User: The target is the L25 domain-containing protein (large ribosomal subunit protein bL25) from Eubacteriales.

Target sequence: MINVLHRDSSKKTKFVRDKGFIPAVIYGRQLEKSIPIEIYKTDFKRFLENNPSNRFVDLSLDGDVKKCLITDVQIDGVRDCILHIDFRLVE

Starting nanobody, numbered sequentially: EVKLVESGGGLVQPGGSLRLSCAASGSTSSIVIMGWYRQTPGKQRDLVADILRHGFAKYGDSVKGRFTISRDNTKNTVYLQMNSLKPEDTAVYYCYGNTRSDEDYWGQGTQVTVSS

Predicted complex (target, then binder):
Amino acid sequence: MINVLHRDSSKKTKFVRDKGFIPAVIYGRQLEKSIPIEIYKTDFKRFLENNPSNRFVDLSLDGDVKKCLITDVQIDGVRDCILHIDFRLVE
Amino acid sequence: EVKLVESGGGLVQPGGSLRLSCAASGSTSSIVIMGWYRQTPGKQRDLVADILRHGFAKYGDSVKGRFTISRDNTKNTVYLQMNSLKPEDTAVYYCYGNTRSDEDYWGQGTQVTVSS
């Protein structure tokens, strides 16, 4: 399970990354609107290291746990850093 | 709408290799999962392998280490390299796609027969 924070989508994503977070979004048919979020980079990297074949992740937002499929990971191939993540809400 | 077209099936001897291809057309930018299922008569379709747009391949237990899935997003094509084929791999192989909106699409299927 990873704790995530709401993200102000009006701010540049570079600002989010400079603070050590990865900008992301939760989307799905269950949601009226997608939810901009940010994830602490070391938490997501630790999750991947411990769960290398798992495509699902539990995200805790505002105390609510959302099961999500990792549907896209946008990577800067030059710097080997994650630029953005798409999460599709499963439940 | 998405359309999936398989190719590469056929007859091969045990221990041999085949490479399946599946080309997607239509709303291909919406496809987040591509992969392969297989079906033998009297059984349900079983996952062979699938792969997300940027990695995270998943394999069925019976094919791990023998089959490799890969995806070329610029060609909207998924490939299944099948090595060390066994008679038990004989089946109809279906290309599978799942979209961002969680809609499933299937190809028509291609027969793979492993027999001496």

Reply: All structures and binding effects here are inferred by computation, and none has been measured.

User: The first mutant is Lys58Tyr + Arg100Tyr + Asp102Thr. In CDR2, Lys58 grazes target Arg55. In CDR3, Arg100 rests on target Tyr27, salt-bridges Asp86 and hydrogen-bonds through its backbone to Arg88, while Asp102 leans on and salt-bridges that same arginine. Is the mutant predicted to bind less effectively?

Reply: Yes, less effectively, and it cannot be placed reliably on the target. Removing both CDR3 charges may be costly, but no single change can be blamed.

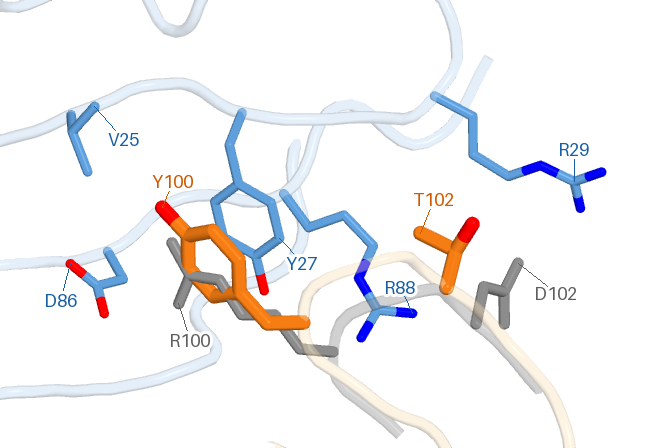
Arg100Tyr + Asp102Thr near target Tyr27, Asp86 and Arg88, with old side chains gray, new ones orange and target residues blue. Each close-up shows one of several predicted models, with close polar atoms joined by dashes; a bond that most other predictions lack is treated as absent in the text.

User: Ile33, in CDR1, brushes target Arg55, Leu69 and Arg88, and Asp102 pairs with Arg88. Choose a label for Ile33Tyr + Asp102Tyr: beneficial, detrimental or neutral.

Reply: Detrimental, by prediction, with no dependable binding geometry. Either bulky ring might crowd the area around target Arg88.

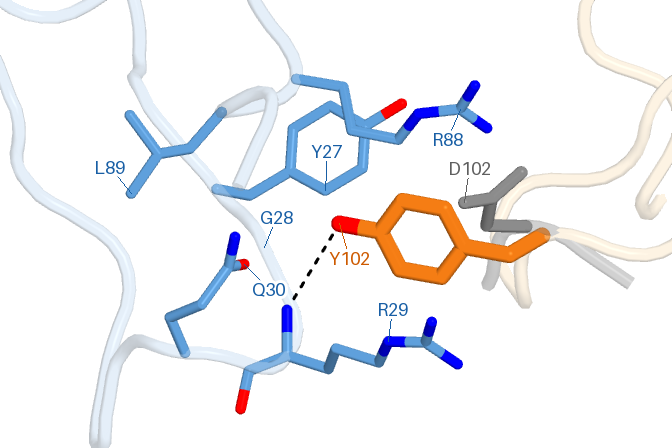
Asp102Tyr near target Tyr27, Arg29 and Arg88.

User: Estimate whether Ile33Val alone, trimming that lightly touching side chain, improves, impairs or maintains binding.

Reply: It likely impairs predicted binding, and the placement is uncertain. Such faint original contacts don't explain why.

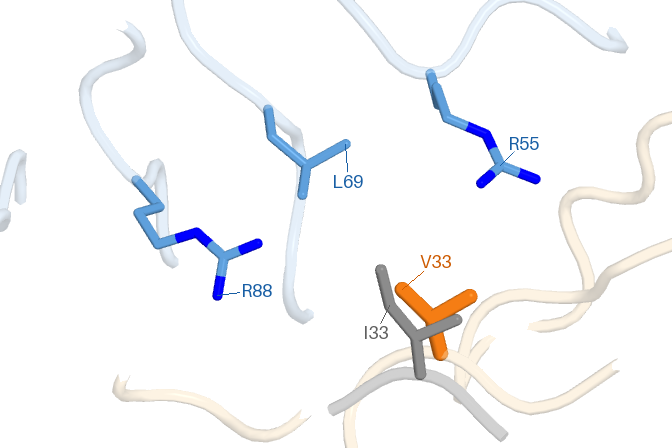
Ile33Val near target Arg55, Leu69 and Arg88.

User: In what direction, if any, would Ile33Arg, at the same spot, move binding?

Reply: Downward in the predictions, with no convincing complex. A positive charge beside target Arg55 and Arg88 may be repelled, though charge cannot explain the valine result.

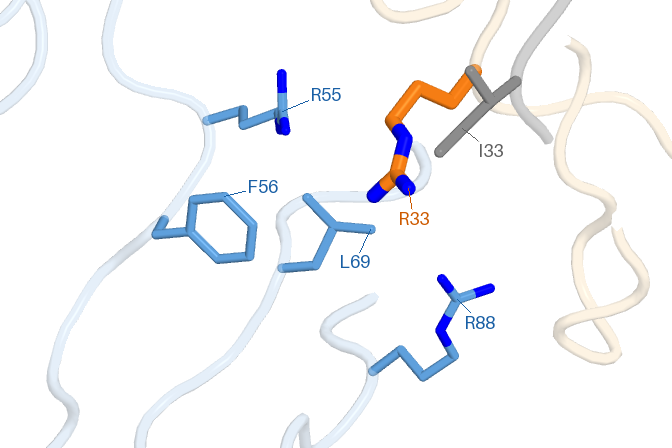
Ile33Arg near target Arg55, Leu69 and Arg88.

User: Val32 in CDR1 sits against target Thr71, Leu52 in CDR2 against Arg55, and Asp102 pairs with Arg88. Should Val32His + Leu52Tyr + Asp102Asn be avoided?

Reply: As a set, yes: predicted binding drops and the geometry is unresolved. The rings may fit poorly where smaller aliphatic side chains sat, but the effects cannot be separated. The starting design remains the running best.

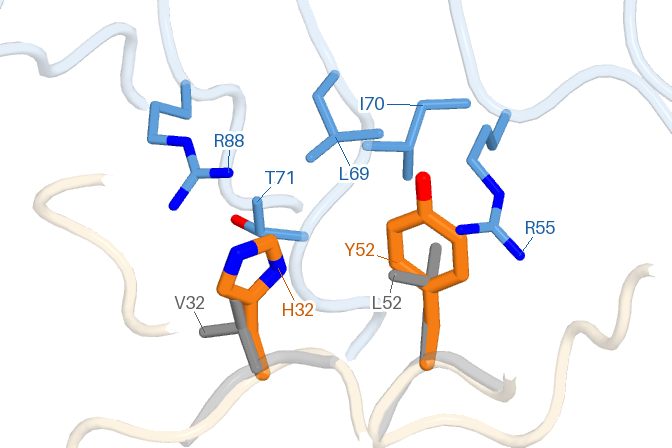
Val32His + Leu52Tyr, overlaid on the earlier design's pose, near target Arg55, Ile70 and Thr71.

User: Thr99, in CDR3, hydrogen-bonds to target Arg88 through its backbone. Does Thr99Ser make the binder less effective?

Reply: No, it is predicted to be about equally effective, though its placement is doubtful. A backbone bond plausibly has little need for threonine's methyl group. The change is not kept.

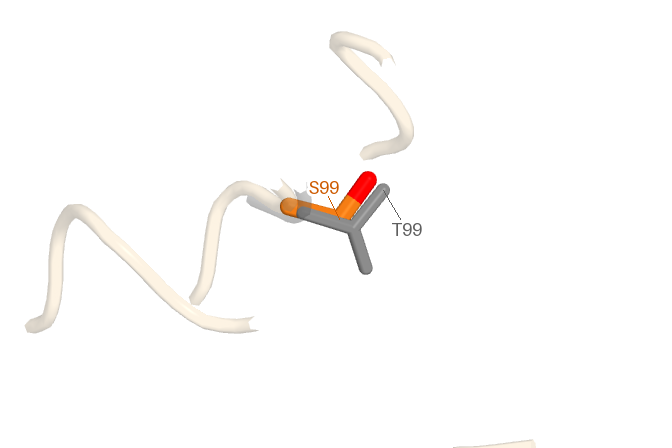
Thr99Ser, with no target residue close enough to be drawn.

User: Ala57, in CDR2, only skims target Arg55. Is Ala57Asp beneficial, detrimental or neutral?

Reply: Beneficial, with a large predicted gain, and this becomes the running best. Asp57 still only skims Arg55, but binder Leu52 gains contact with target Ile70, Thr71 and Asp72. A negative charge near the arginine may help seat the loop, although no new salt bridge appears and the local contact doesn't explain so large a gain.

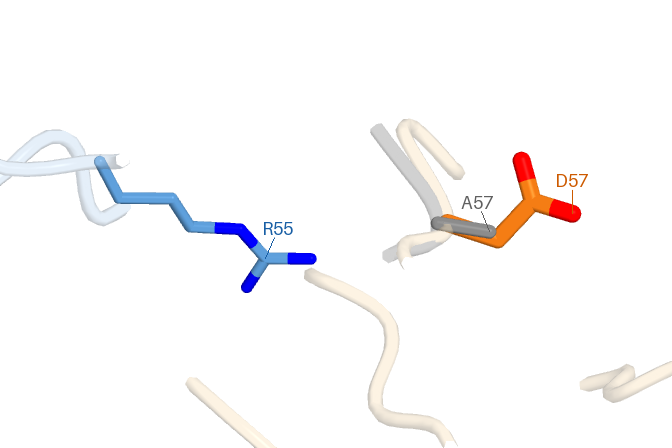
Ala57Asp near target Arg55, with the old binder overlaid on the new pose.

User: In the running best, His54 of CDR2 hydrogen-bonds to target Asp72 and lies against it and Gln74. Would you expect His54Arg to improve, impair or maintain binding?

Reply: It likely impairs modelled binding. Arg54 forms a salt bridge with Asp72 and still meets Gln74, but binder Phe56 loses contact with target Ile70. The new charge pair apparently does not make up for the altered packing.

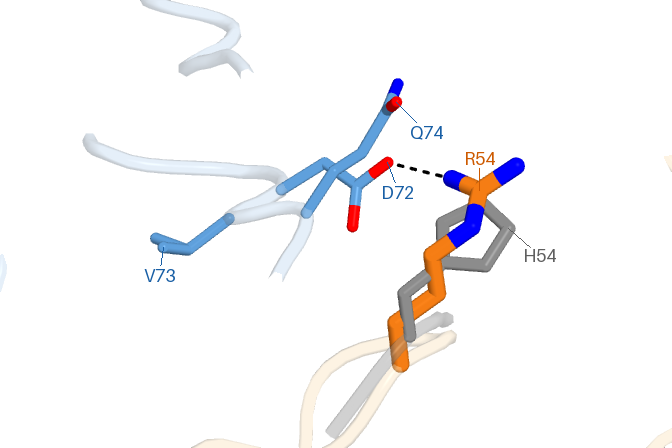
His54Arg near target Asp72, Val73 and Gln74.

User: Asp50, in CDR2, holds target Arg55 by a salt bridge and a backbone hydrogen bond. Leu52 nestles against Arg55, Ile70, Thr71 and Asp72. Which way would Asp50Pro + Leu52Trp move binding?

Reply: Sharply downward, by computation, leaving no credible arrangement. Proline removes the charge and constrains the backbone, while tryptophan may overfill leucine's space. Either could be responsible.

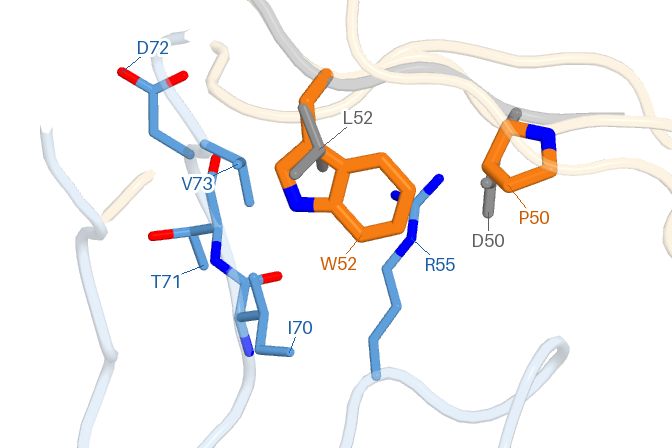
Asp50Pro + Leu52Trp, overlaid on the earlier design's pose, near target Arg55, Ile70, Thr71 and Asp72.

User: Ile33 now lightly touches target Arg55 and Leu69, and Leu52 has the contacts just described. Should Ile33Thr + Leu52Tyr be avoided?

Reply: Yes, predicted binding drops steeply, with no trustworthy fit. Every mutant with an aromatic residue at binder position 52 has lost ground, which suggests limited room, though each carries other changes too.

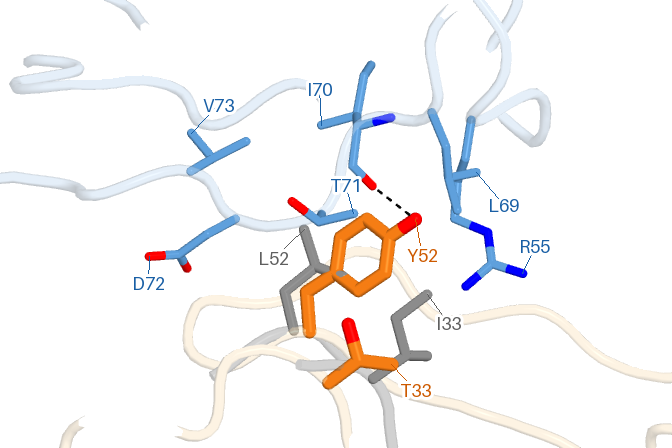
Ile33Thr + Leu52Tyr near target Arg55, Leu69, Ile70 and Thr71.

User: Ile33 and Asp57 both graze target Arg55, and Ile33 also Leu69. Does Ile33Asn + Asp57Gly make the binder less effective?

Reply: Yes, far less effective in the predictions, and its position on the target is unclear. Giving up the helpful aspartate is a plausible cause, but a polar residue at position 33 may contribute.

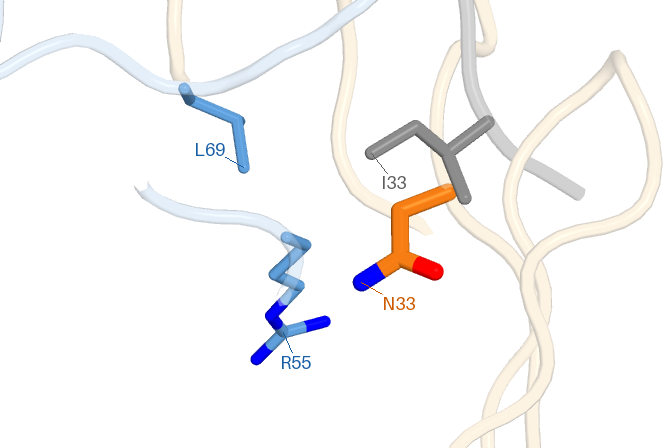
Ile33Asn near target Arg55 and Leu69.

User: Ser101, in CDR3, makes glancing contact with target Arg29 and Arg88. Which label fits Ser101Gly: beneficial, detrimental or neutral?

Reply: Neutral, as modelled. Gly101 makes a backbone hydrogen bond to Arg29, while binder Phe56 slips off target Ile70. The serine side chain seems to add little. The running best still carries only Ala57Asp.

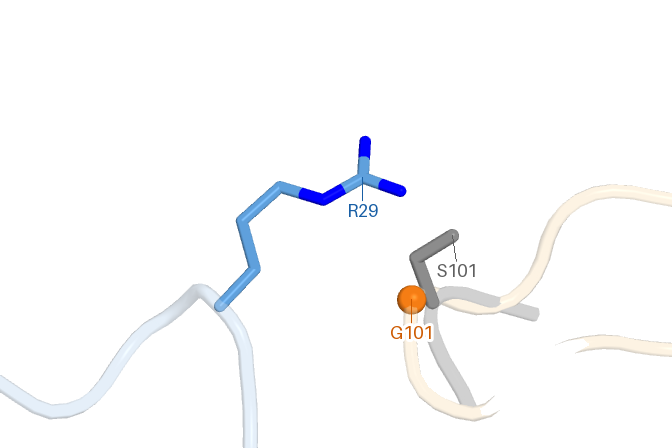
Ser101Gly near target Arg29.

User: In CDR2, His54 engages target Asp72 and Gln74. Phe56 contacts Leu48, Ile70 and Val73, with a backbone hydrogen bond to Arg55. Lys58 hydrogen-bonds to the Ser53 backbone and lies against Ser53 and the like-charged Arg55. Estimate whether His54Tyr + Phe56Val + Lys58Phe improves, impairs or maintains binding.

Reply: It likely improves predicted binding, and all three changes enter the running best. Tyr54 lies along the target strand from Asp72 to Ile75, Val56 touches Val73, and Phe58 covers target Ser53, Asn54 and Arg55. Binder Arg53 gains a salt bridge to Asp72, and binder Tyr59 (through its backbone) and Asp61 hydrogen-bond to target Ser53, while Leu52 leaves Arg55. Broader packing and relief of the lysine's repulsion could both help, but this mutant cannot apportion the credit.

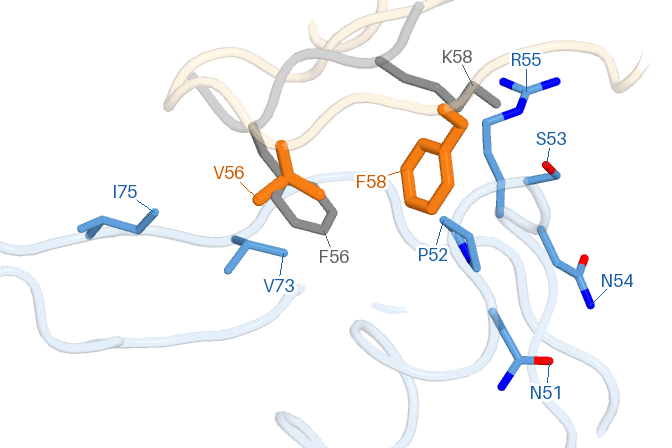
Phe56Val + Lys58Phe near target Ser53, Asn54, Arg55 and Val73.

User: Asp50 rests against and salt-bridges target Arg55, and Tyr54 spans Asp72 to Ile75. In what direction would Asp50Glu + Tyr54Trp move binding?

Reply: Downward, according to the predictions, and the binder shifts. Glu50 keeps the salt bridge. Trp54 contacts target Leu48, Ile70, Asp72 and Val73 and hydrogen-bonds to the Ile70 backbone. Binder Val56 meets target Ser53, and Leu52 trades Ile70, Thr71 and Asp72 for Arg55. One or both larger side chains probably push the loop out of its better seat.

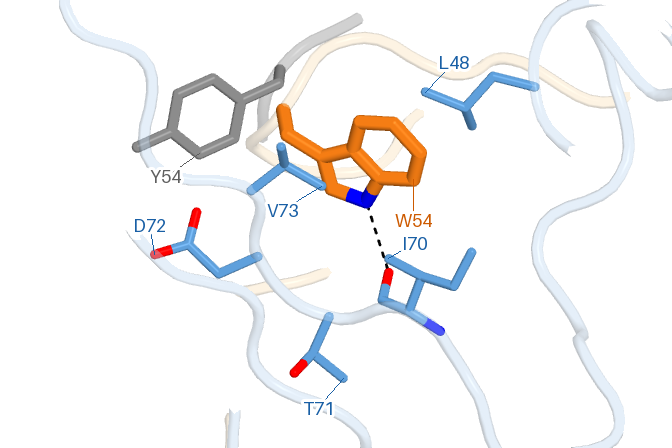
Tyr54Trp near target Leu48, Ile70, Asp72 and Val73, with the old binder overlaid on the new pose.

User: Val56 touches target Val73. Should Val56Phe, which restores the original residue, be avoided?

Reply: Yes, computed binding falls a long way. Phe56 reaches target Leu48 as well as Val73, but the backbone hydrogen bond from binder Tyr59 to target Ser53 disappears. This isolates position 56: with Tyr54 and Phe58 present, the smaller residue is favored, perhaps because it lets its aromatic neighbors settle.

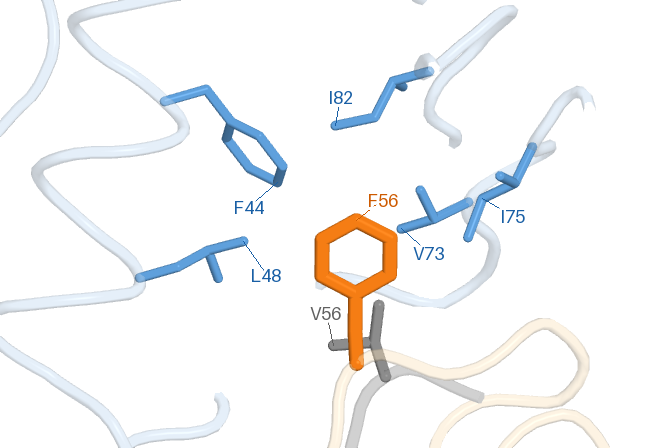
Val56Phe near target Phe44, Leu48, Val73 and Ile75.

User: Ile33 now brushes target Arg55, Leu69, Ile70 and Thr71, while Asp102 leans on and salt-bridges Arg88. Does Ile33Val + Asp102Asn make the binder less effective?

Reply: No, it is predicted to be more effective, and becomes the running best. Val33 sits against Arg55, and Asn102 stays on Arg88 with a hydrogen bond replacing the salt bridge. Binder Leu52 gains target Val73, while Tyr59 loses its bond to target Ser53, so that bond is evidently dispensable. Both changes appeared in earlier losing mutants, valine on its own. The remodelled CDR2 or the pairing may make the difference, and neither change can take the credit alone.

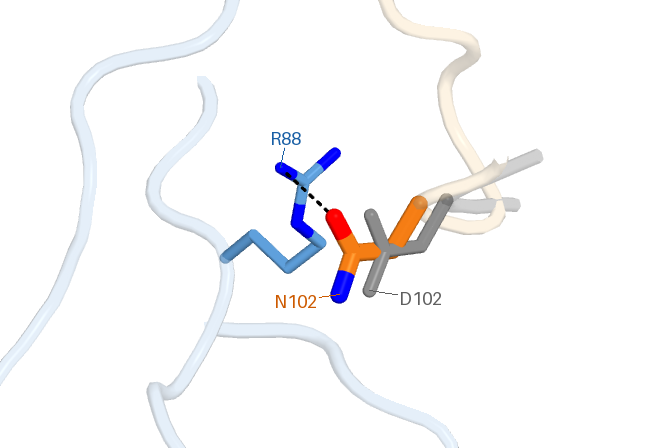
Asp102Asn near target Arg88.

User: Tyr54 lies along target Asp72 to Ile75, Tyr59 shares a backbone-to-backbone hydrogen bond with target Pro52, and Asn98 in CDR3 hydrogen-bonds to Arg88. Is Tyr54Pro + Tyr59Met + Asn98Ser beneficial, detrimental or neutral?

Reply: Strongly detrimental in the predictions, with no well-defined complex. Proline gives up the broad aromatic surface and may distort CDR2, and serine may fall short of Arg88, but the individual effects are unknown.

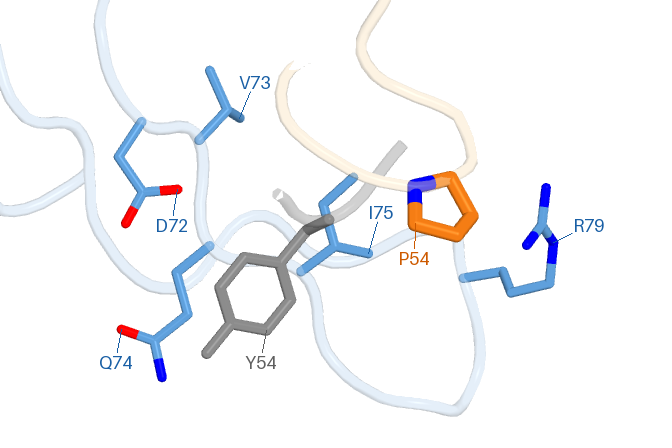
Tyr54Pro, overlaid on the earlier design's pose, near target Asp72, Val73, Gln74 and Ile75.

User: Asp50 still lies against target Arg55 and salt-bridges it. Estimate whether Asp50Ser improves, impairs or maintains binding.

Reply: It likely impairs predicted binding severely, and no reliable placement emerges. As the only change, it points to aspartate itself, probably as an anchor for Arg55. The mutant containing Glu50 kept the bridge and still lost ground, so length may matter too, though Tyr54Trp clouds that comparison.

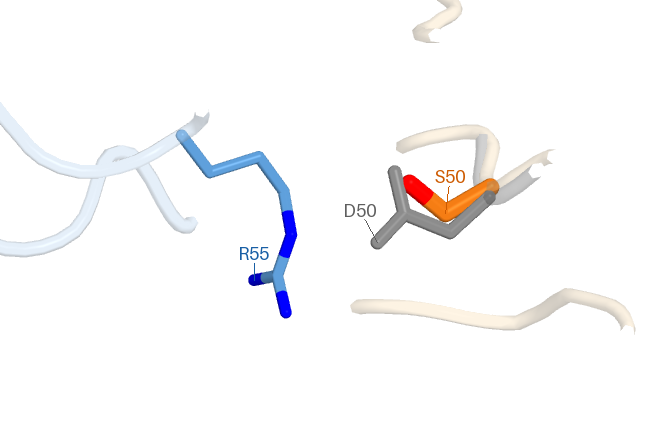
Asp50Ser near target Arg55.

User: Which design is best overall?

Reply: The one carrying Ile33Val + His54Tyr + Phe56Val + Ala57Asp + Lys58Phe + Asp102Asn. It is predicted to bind far better than the start, and its interface is modelled with confidence.

Final sequence: EVKLVESGGGLVQPGGSLRLSCAASGSTSSIVVMGWYRQTPGKQRDLVADILRYGVDFYGDSVKGRFTISRDNTKNTVYLQMNSLKPEDTAVYYCYGNTRSNEDYWGQGTQVTVSS

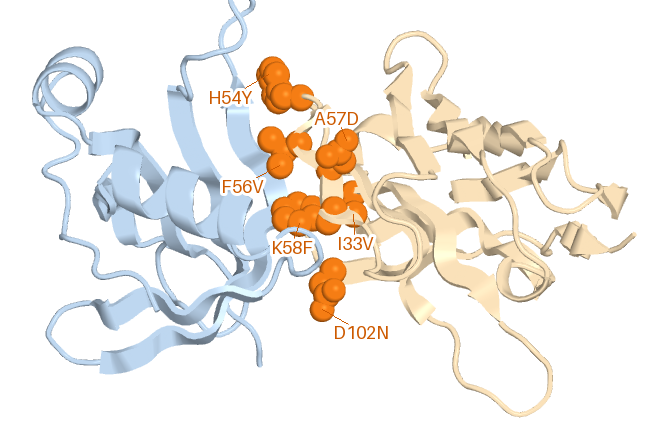
The whole final complex, with the target pale blue, the binder pale orange and side chains that differ from the start as orange spheres.

User: What does this target want from a binder?

Reply: The predictions favor a CDR2 built around target Arg55 and the strand from Thr71 to Ile75. Arg55 is best met by Asp50, with Asp57 nearby, Val33 alongside, and uncharged Phe58, which extends to target Pro52 and Leu48. Along the strand, they favor aliphatic Val32 and Leu52, positive Arg53 opposite target Asp72, aromatic Tyr54 and small Val56. Binder Tyr59 and framework Lys64 also meet target Pro52.

In CDR3, the favored design hydrogen-bonds to target Arg88 through Asn98, Asn102 and the backbone of residues 99 and 100, while Arg100 rests on target Tyr27 and pairs with Asp86. Position 102 need not be charged, and positions 99 and 101 seem to tolerate smaller residues.

The predictions argue against losing Asp50, placing arginine at 33 or 54, or restoring Phe56 between Tyr54 and Phe58. Less directly, they disfavor aromatics at 52, proline in CDR2 and glycine at 57. An added salt bridge or hydrophobic contact is no guarantee of a predicted gain, and a change that hurts in one setting may belong to a better design in another.